Interviewer: The target is a bacterial restriction endonuclease subunit S, possibly just one domain: MVTDYVANGSFASLKANVTLYQEPNYAYFVRNTDLKSGTFEVFVDEHSYNFLSKSVLYGGEIIISNVGDVGSVFLCPKLNRPMTLGNNIIMLRPEQDNLRYYLYIWFKWLYGQSLIQGIKGGSAQPKFNKTDFKNLPIYLPPDDLLQRFHQSVQPMFELIAENTEENQRLSALRNTLLPKLMNGEVDVSDIDL

The starting design is a 63-residue minibinder: MDYFEFKFEEADTKDAKKMLEMFQEAYDNGKFSPEERKVMKAFLKLLKKLVENGVPFVFPFKD

Structure prediction before any mutation:
Amino acid sequence: MVTDYVANGSFASLKANVTLYQEPNYAYFVRNTDLKSGTFEVFVDEHSYNFLSKSVLYGGEIIISNVGDVGSVFLCPKLNRPMTLGNNIIMLRPEQDNLRYYLYIWFKWLYGQSLIQGIKGGSAQPKFNKTDFKNLPIYLPPDDLLQRFHQSVQPMFELIAENTEENQRLSALRNTLLPKLMNGEVDVSDIDL
Amino acid sequence: MDYFEFKFEEADTKDAKKMLEMFQEAYDNGKFSPEERKVMKAFLKLLKKLVENGVPFVFPFKD
């Protein structure tokens, strides 16, 4: 499956039905900048989340930036709230789970990036569209080789994901604690256990 | 779903060799953690086998 934020409706419909919050709410609104920083700062209410039914995130999806920071590739983390896909990014959810690590590597590194750069347009703001992305050629292994590859790399990706999630928690704690240390206002009640 | 059942187009073997060279260059010259290097090594090993067997490029997202 390939989808994005605008698959959920017209610009007017999205503006009328989606409300963004800078404070915690029902679900994360996952943006390119959040994926890069590892901190998730924008939220939607339950109404907005239910409206965005075509772009729900569950964790492990391949996310590619298609406007602005074109070509950045991520694996969606598993977070402690429901998640929905922000704007200016596309999501790939393979029907076979064993495709996700292969496709992540394919798009993230040199050759896959060269294909993405070939469909990039726009002089003022770089972008590509879903149609051009869906027409990209992919070098896919047969099922038996794909499964063996998946099994060999899965522990490494799980370890990387575990370390990334821990680092995100530690970074969130540091960002809360550092301003208070600079002001001499340290309180252990701000540290979530 | 069988990914080989996607629409196939005739692949240029020159493009497959160029693809492999680009991923090999990324492996040789890239800044990877030890875990990432193991992943890239496995990926390259897979790609080399596919190129040797003449596997074609596909369009898995094209209707």
């Amino acid at each position: 499956m390939v989808t994005d934020y605008v698959a959920n409706g017209s610009f007017a419909s999205l503006k009328a039905n989606v409300t963004l919050y800078q404070e915690p709410n029902y679900a994360y609104f996952v943006r390119n900048t959040d994926l890069k920083s590892g901190t998730f700062e924008v939220f939607v209410d339950e109404h907005s989340y239910n409206f965005l039914s075509k772009s729900v995130l569950y964790g492990g999806e391949i996310i590619i930036s298609n406007v602005g920071d074109v070509g950045s590739v991520f694996l969606c983390p598993k977070l402690n709230r429901p998640m929905t896909l922000g704007n200016n990014i596309i999501m790939l959810r393979p029907e076979q789970d064993n495709l996700r690590y292969y496709l992540y590597i394919w798009f993230k590194w040199l050759y896959g990036q060269s294909l993405i750069q070939g469909i990039k347009g726009g002089s003022a703001q770089p972008k590509f569209n879903k149609t051009d992305f869906k027409n990209l050629p992919i070098y896919l292994p047969p099922d038996d080789l794909l499964q063996r590859f998946h099994q060999s790399v899965q522990p490494m990706f799980e370890l990387i994901a575990e370390n990334t999630e821990e680092n995100q928690r530690l970074s969130a704690l540091r960002n809360t604690l550092l301003p208070k240390l600079m002001n001499g206002e340290v309180d252990v009640s701000d540290i979530d256990l | 779903m069988d990914y080989f059942e996607f629409k196939f187009e005739e692949a240029d073997t020159k493009d497959a060799k160029k693809m492999l060279e680009m991923f090999q260059e990324a492996y040789d010259n890239g800044k990877f953690s030890p875990e990432e290097r193991k992943v890239m090594k496995a990926f390259l090993k897979l790609l080399k086998k596919l190129v040797e067997n003449g596997v074609p490029f596909v369009f898995p997202f094209k209707d």

What is the site like?

Designer: Largely hydrophobic. Binder helix 1 meets target Trp106 and Trp109 through Tyr111. Helix 2 covers target Tyr102, Ile105, Phe149 and their neighbours, and the binder's tail follows target Lys134 through Leu140. All structures and binding effects here are computed, and none is measured.

Interviewer: Which direction does predicted binding move with Phe43Tyr, Leu47Ile and Lys49His in the binder?

Designer: Downward, and the mutant has no reliable pose. Phe43 normally sits among target Tyr102, Ile105, Trp106 and Phe149, Leu47 grazes Tyr102, and Lys49 lies near Arg148. Burying a hydroxyl at 43 could be costly, but no replacement is isolated.

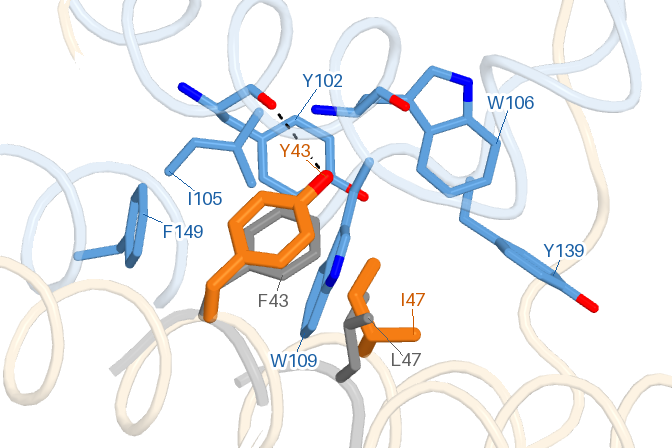
Phe43Tyr and Leu47Ile near target Tyr102, Trp106 and Phe149, with old side chains gray, new ones orange and target residues blue. Throughout, dashed lines are the polar contacts of just the one model drawn; the description keeps to bonds found in a majority of the models.

Interviewer: Is Phe43Gln alone predicted to be beneficial, detrimental or neutral?

Designer: Detrimental. Glutamine hydrogen-bonds to the backbone of target Tyr102 but loses Trp106, and the pose shifts. This greasy pocket probably prefers a nonpolar ring.

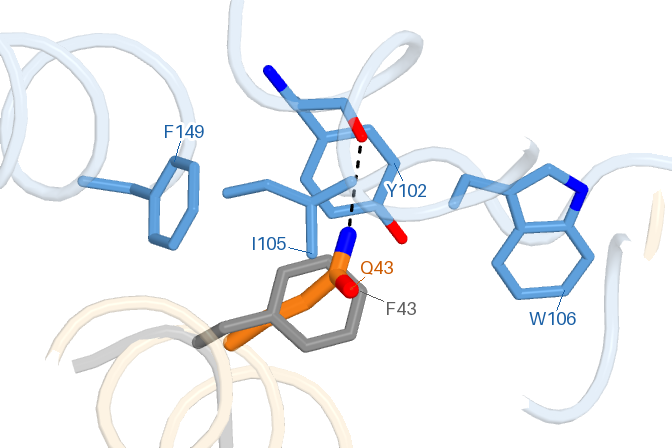
Phe43Gln with target Tyr102, Ile105, Trp106 and Phe149.

Interviewer: Your verdict on Lys49Leu: tighter, looser or the same?

Designer: About the same, as modelled. This helix 2 replacement removes a positive charge near target Arg148 and adds packing on Leu145, yet neither seems to matter much. Lysine stays.

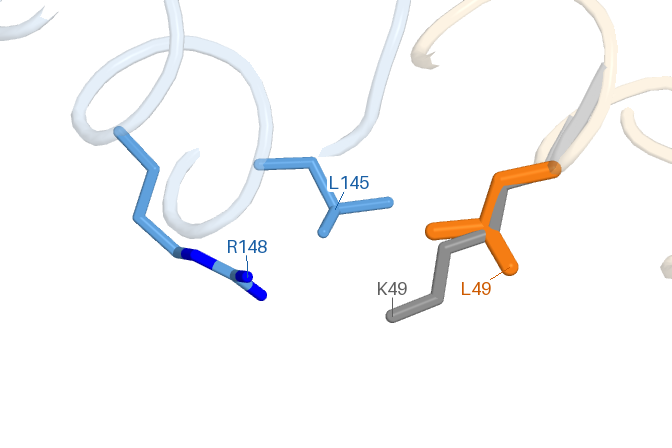
Lys49Leu with target Leu145 and Arg148.

Interviewer: Do Tyr3Asp and Leu50Met strengthen binding?

Designer: No, predicted binding holds about level. Loop position 3 has no lasting target contact either way. In helix 2, Met50 keeps leucine's contacts with target Tyr139 and Pro141, adding Leu140 and a backbone hydrogen bond to Tyr139. The parent sequence stands.

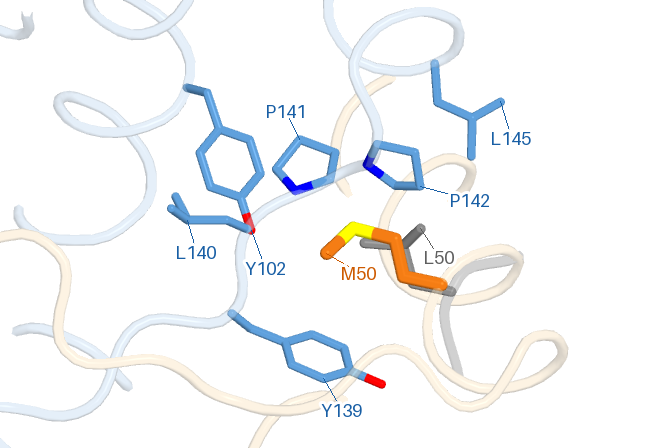
Leu50Met with target Tyr139, Leu140 and Pro141.

Interviewer: Rank the mutant with Glu35Gln, Leu50Glu and Pro56Glu against the parent sequence.

Designer: The parent is predicted to bind far more strongly, and the mutant finds no dependable pose. Glu35 only skims target Met156, and Pro56 skims Tyr139. I suspect the charge at 50, where leucine covered target Tyr139 and Pro141, though the others may contribute.

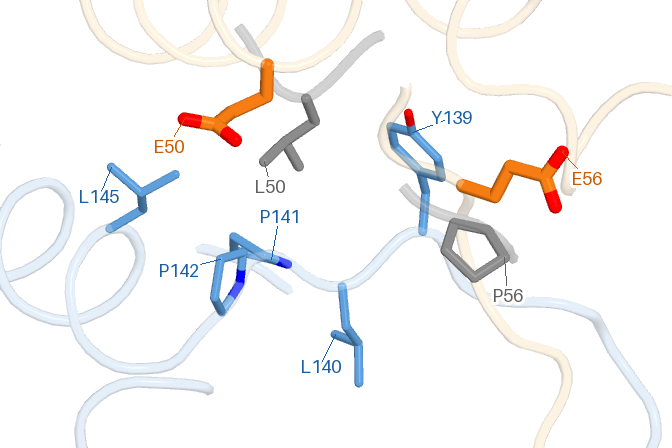
Leu50Glu and Pro56Glu, laid onto the earlier pose, near target Tyr139 and Pro141.

Interviewer: Which way does binding go with Tyr3Phe, Val39Lys and Leu50Gln?

Designer: Sharply downward in the prediction, with no trustworthy pose. Val39, in helix 2, nestles among target Ile105, Val153, Met156 and Phe157, an awkward home for lysine. Position 50 also turns polar, so the blame cannot be divided.

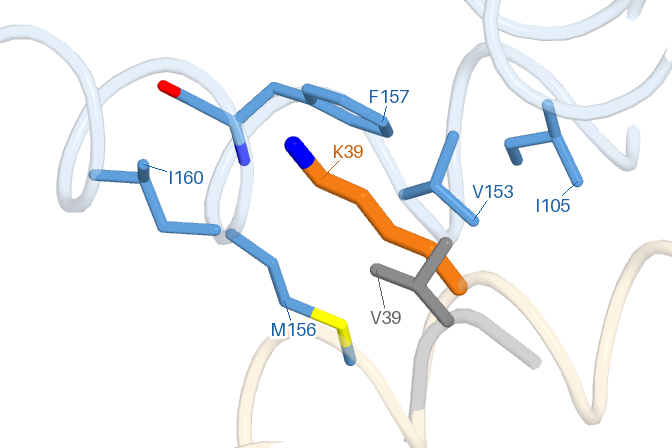
Val39Lys, laid onto the earlier pose, among target Ile105, Val153, Met156 and Phe157.

Interviewer: Choose a label for Phe23Tyr.

Designer: Highly beneficial, by prediction. In helix 1, phenylalanine lay against target Trp106, Trp109 and Tyr111. Tyrosine trades Trp106 for Leu110 and hydrogen-bonds to the backbones of Trp109 and Tyr111. The pose shifts: binder Glu36 gains target Trp109, while Val39 loses Val153 and Phe43 loses Trp106. The hydroxyl plausibly anchors the ring to this loop. This becomes the parent sequence.

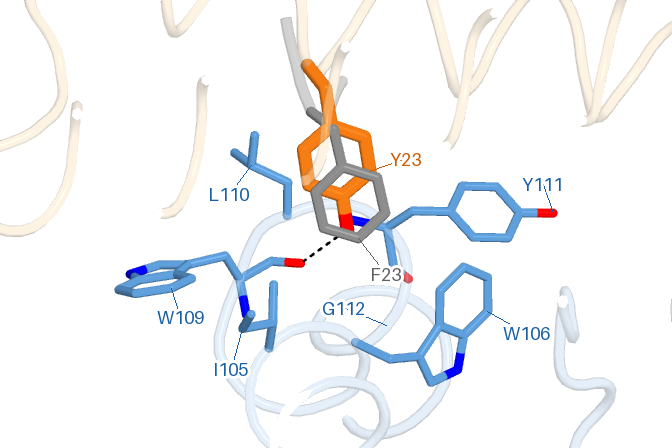
Phe23Tyr with target Trp106, Trp109, Leu110 and Tyr111.

Interviewer: Tighter, looser or the same with Pro60Thr?

Designer: Looser, as computed. The tail proline rested on target Ile138, whereas threonine merely brushes Lys134 through Pro137. The binder moves, and its Leu50 and Val51 lose backbone hydrogen bonds to target Tyr139. Proline's rigidity may hold the tail in register.

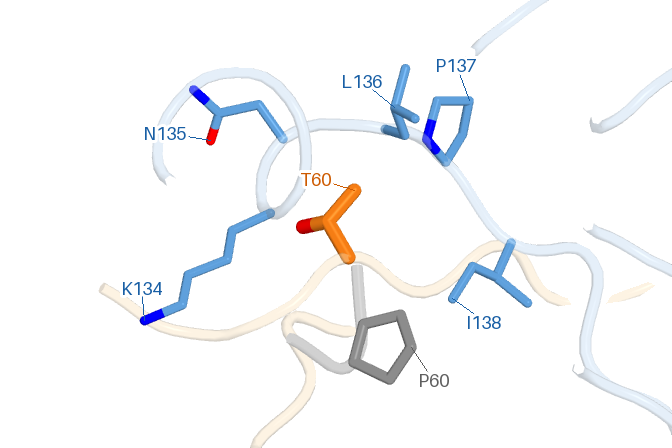
Pro60Thr beside target Lys134 through Ile138.

Interviewer: Do Lys49Phe, Val51Ile and Phe61Tyr strengthen binding?

Designer: No, predicted binding gets much weaker. Position 49 still touches target Leu145, but in a shifted pose position 51 lets go of Tyr139, and 61 leaves its pocket of target Val2, Leu92, Phe107, Phe133, Lys134 and Ile138. That pocket may reject a hydroxyl, though this mutant cannot prove it.

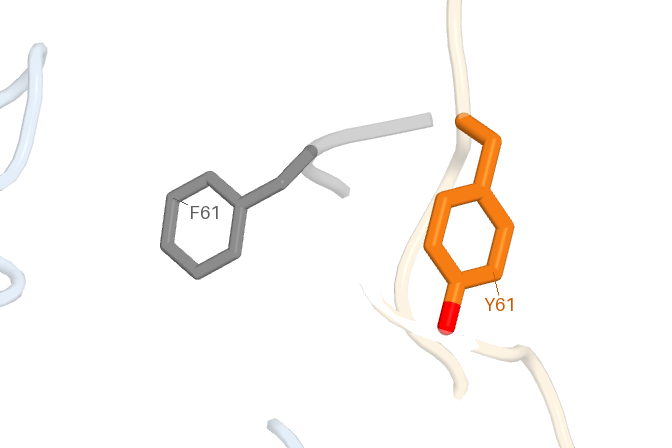
Phe61Tyr, with the old binder laid onto the new pose and no target residue close enough to draw.

Interviewer: Which binds more strongly, the parent sequence or a mutant with Ala11Pro and Phe59Tyr?

Designer: The mutant, by prediction, so both carry forward. Pro11, in helix 1, reaches target Pro137, where alanine had no steady partner. Tyr59 keeps phenylalanine's contacts with target Asn135, Leu136 and Pro137, while binder Phe61 loses Phe133. Either replacement could be responsible.

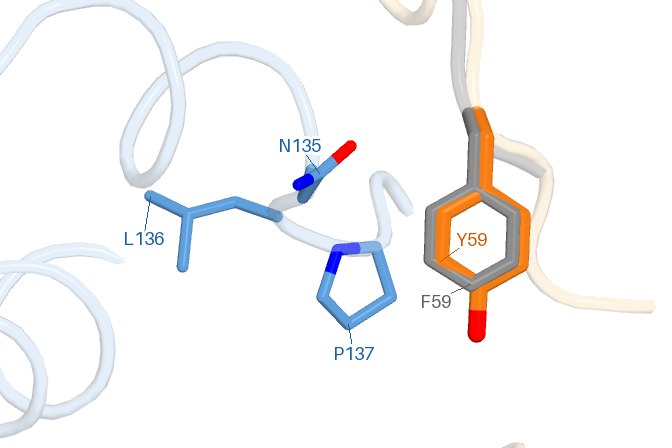
Phe59Tyr with target Asn135, Leu136 and Pro137.

Interviewer: Where does binding move with Tyr23Trp and Tyr59Trp?

Designer: Far downward, as modelled, leaving no credible pose. Tryptophan removes the hydroxyl that suited the target's Trp109 and Tyr111 backbones, and adds bulk at both positions. Either site might be overfilled.

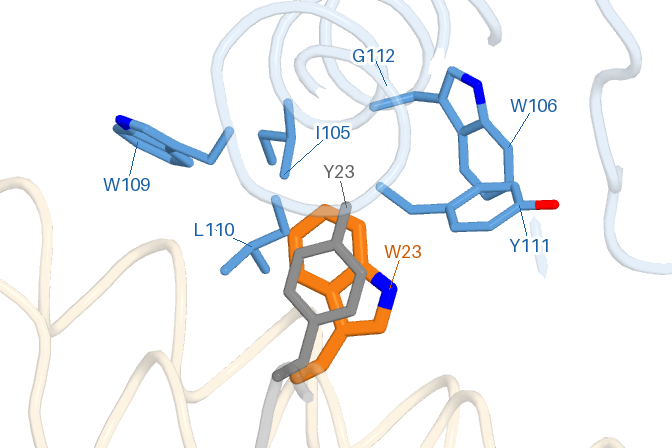
Tyr23Trp with target Trp109, Leu110 and Tyr111.

Interviewer: How would you label Phe6Tyr with Tyr59Trp?

Designer: Strongly detrimental, in the prediction. The pose shifts, and loop residue 6 moves from target Leu115 to Ile138. Trp59 abandons target Asn135 through Pro137 and only grazes Tyr139, which binder Ala16 and Met19 lose. Both mutants carrying Trp59 fare badly, making it suspect, but it never appears alone.

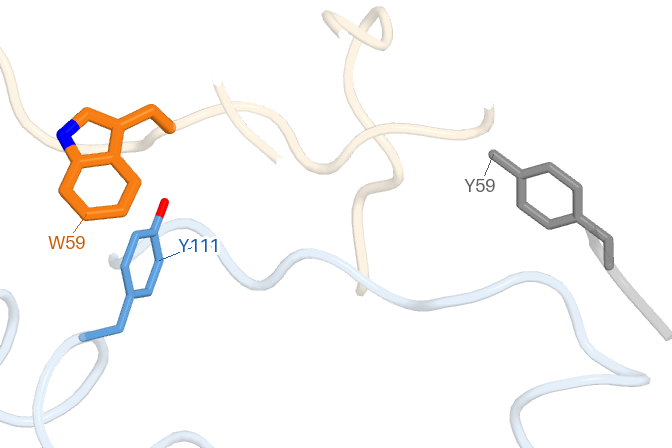
Tyr59Trp near target Tyr111, with the old binder laid onto the new pose.

Interviewer: Your verdict on Tyr3Glu, Asp15Glu and Leu50Met?

Designer: Tighter, as predicted, and all three enter the parent sequence. In helix 1, Asp15 hardly reached target Tyr111, while the longer glutamate packs and hydrogen-bonds there. Met50 adds target Leu140, Glu3 has no stable contact, and Pro11 loses target Pro137. Since the earlier Met50 mutant was neutral, Glu15 is a plausible contributor, though unproven.

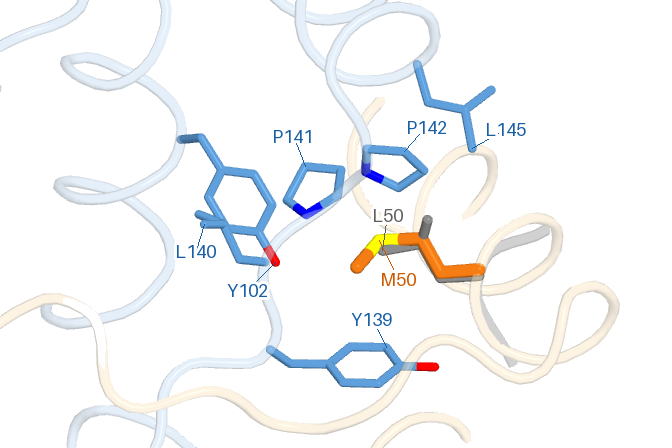
Leu50Met beside target Tyr139, Leu140 and Pro141.

Interviewer: Do Ala26Asp and Pro56Ala strengthen binding?

Designer: No, computed binding weakens. In helix 1, Asp26 keeps alanine's contact with target Leu110, hydrogen-bonds to its backbone and adds Trp109. Position 56 remains peripheral. The contacts don't explain the loss, although a partly buried charge or a floppier loop might.

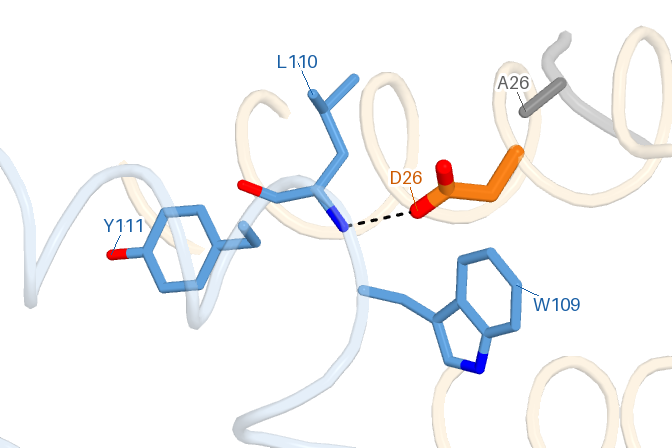
Ala26Asp with target Trp109, Leu110 and Tyr111.

Interviewer: Rank Tyr23Arg with Leu46Phe against the parent sequence.

Designer: The parent is predicted to be much stronger. Arg23 bonds to the backbone of target Trp106 instead of Trp109 and Tyr111. In helix 2, Phe46 keeps target Leu145 and Phe149 but loses leucine's contacts with Tyr102 and Pro141. Either loss could matter.

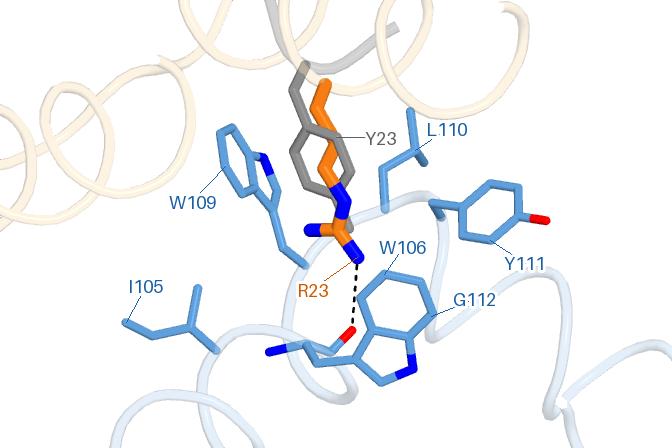
Tyr23Arg with target Trp106, Trp109 and Tyr111.

Interviewer: Which design is best overall?

Designer: The one carrying Tyr3Glu, Ala11Pro, Asp15Glu, Phe23Tyr, Leu50Met and Phe59Tyr. It has a confidently modelled interface and is predicted to bind far better than the start: MDEFEFKFEEPDTKEAKKMLEMYQEAYDNGKFSPEERKVMKAFLKLLKKMVENGVPFVYPFKD

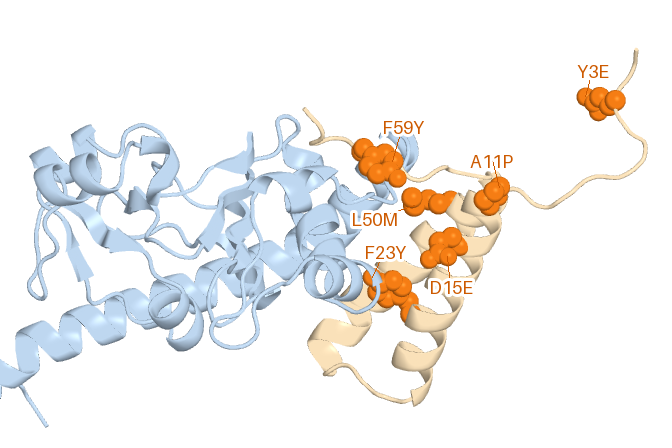
The final complex, with the target pale blue, the binder pale orange and side chains that differ from the start as orange spheres.

Interviewer: What does this target want from a binder?

Designer: The predictions favor a hydrophobic face with well-placed hydrogen bonds. The clearest preference is binder Tyr23, bonding to the target's Trp109 and Tyr111 backbones, with Glu15 possibly helping at Tyr111. Helix 2 does best with nonpolar side chains: Val39, Phe43, Leu46, and leucine or methionine at 50. Along the tail, the favored designs have tyrosine or phenylalanine at 59, proline at 60 and phenylalanine in the pocket at 61, with backbone bonds to target Lys134, Ile138 and Tyr139.

The predictions disfavor glutamine at 43 and threonine at 60. Less certainly, since these came in combinations, they argue against polar residues at 39 or 50, tryptophan at 23 or 59, arginine at 23 and tyrosine at 61. Extra contacts alone do not guarantee a predicted gain.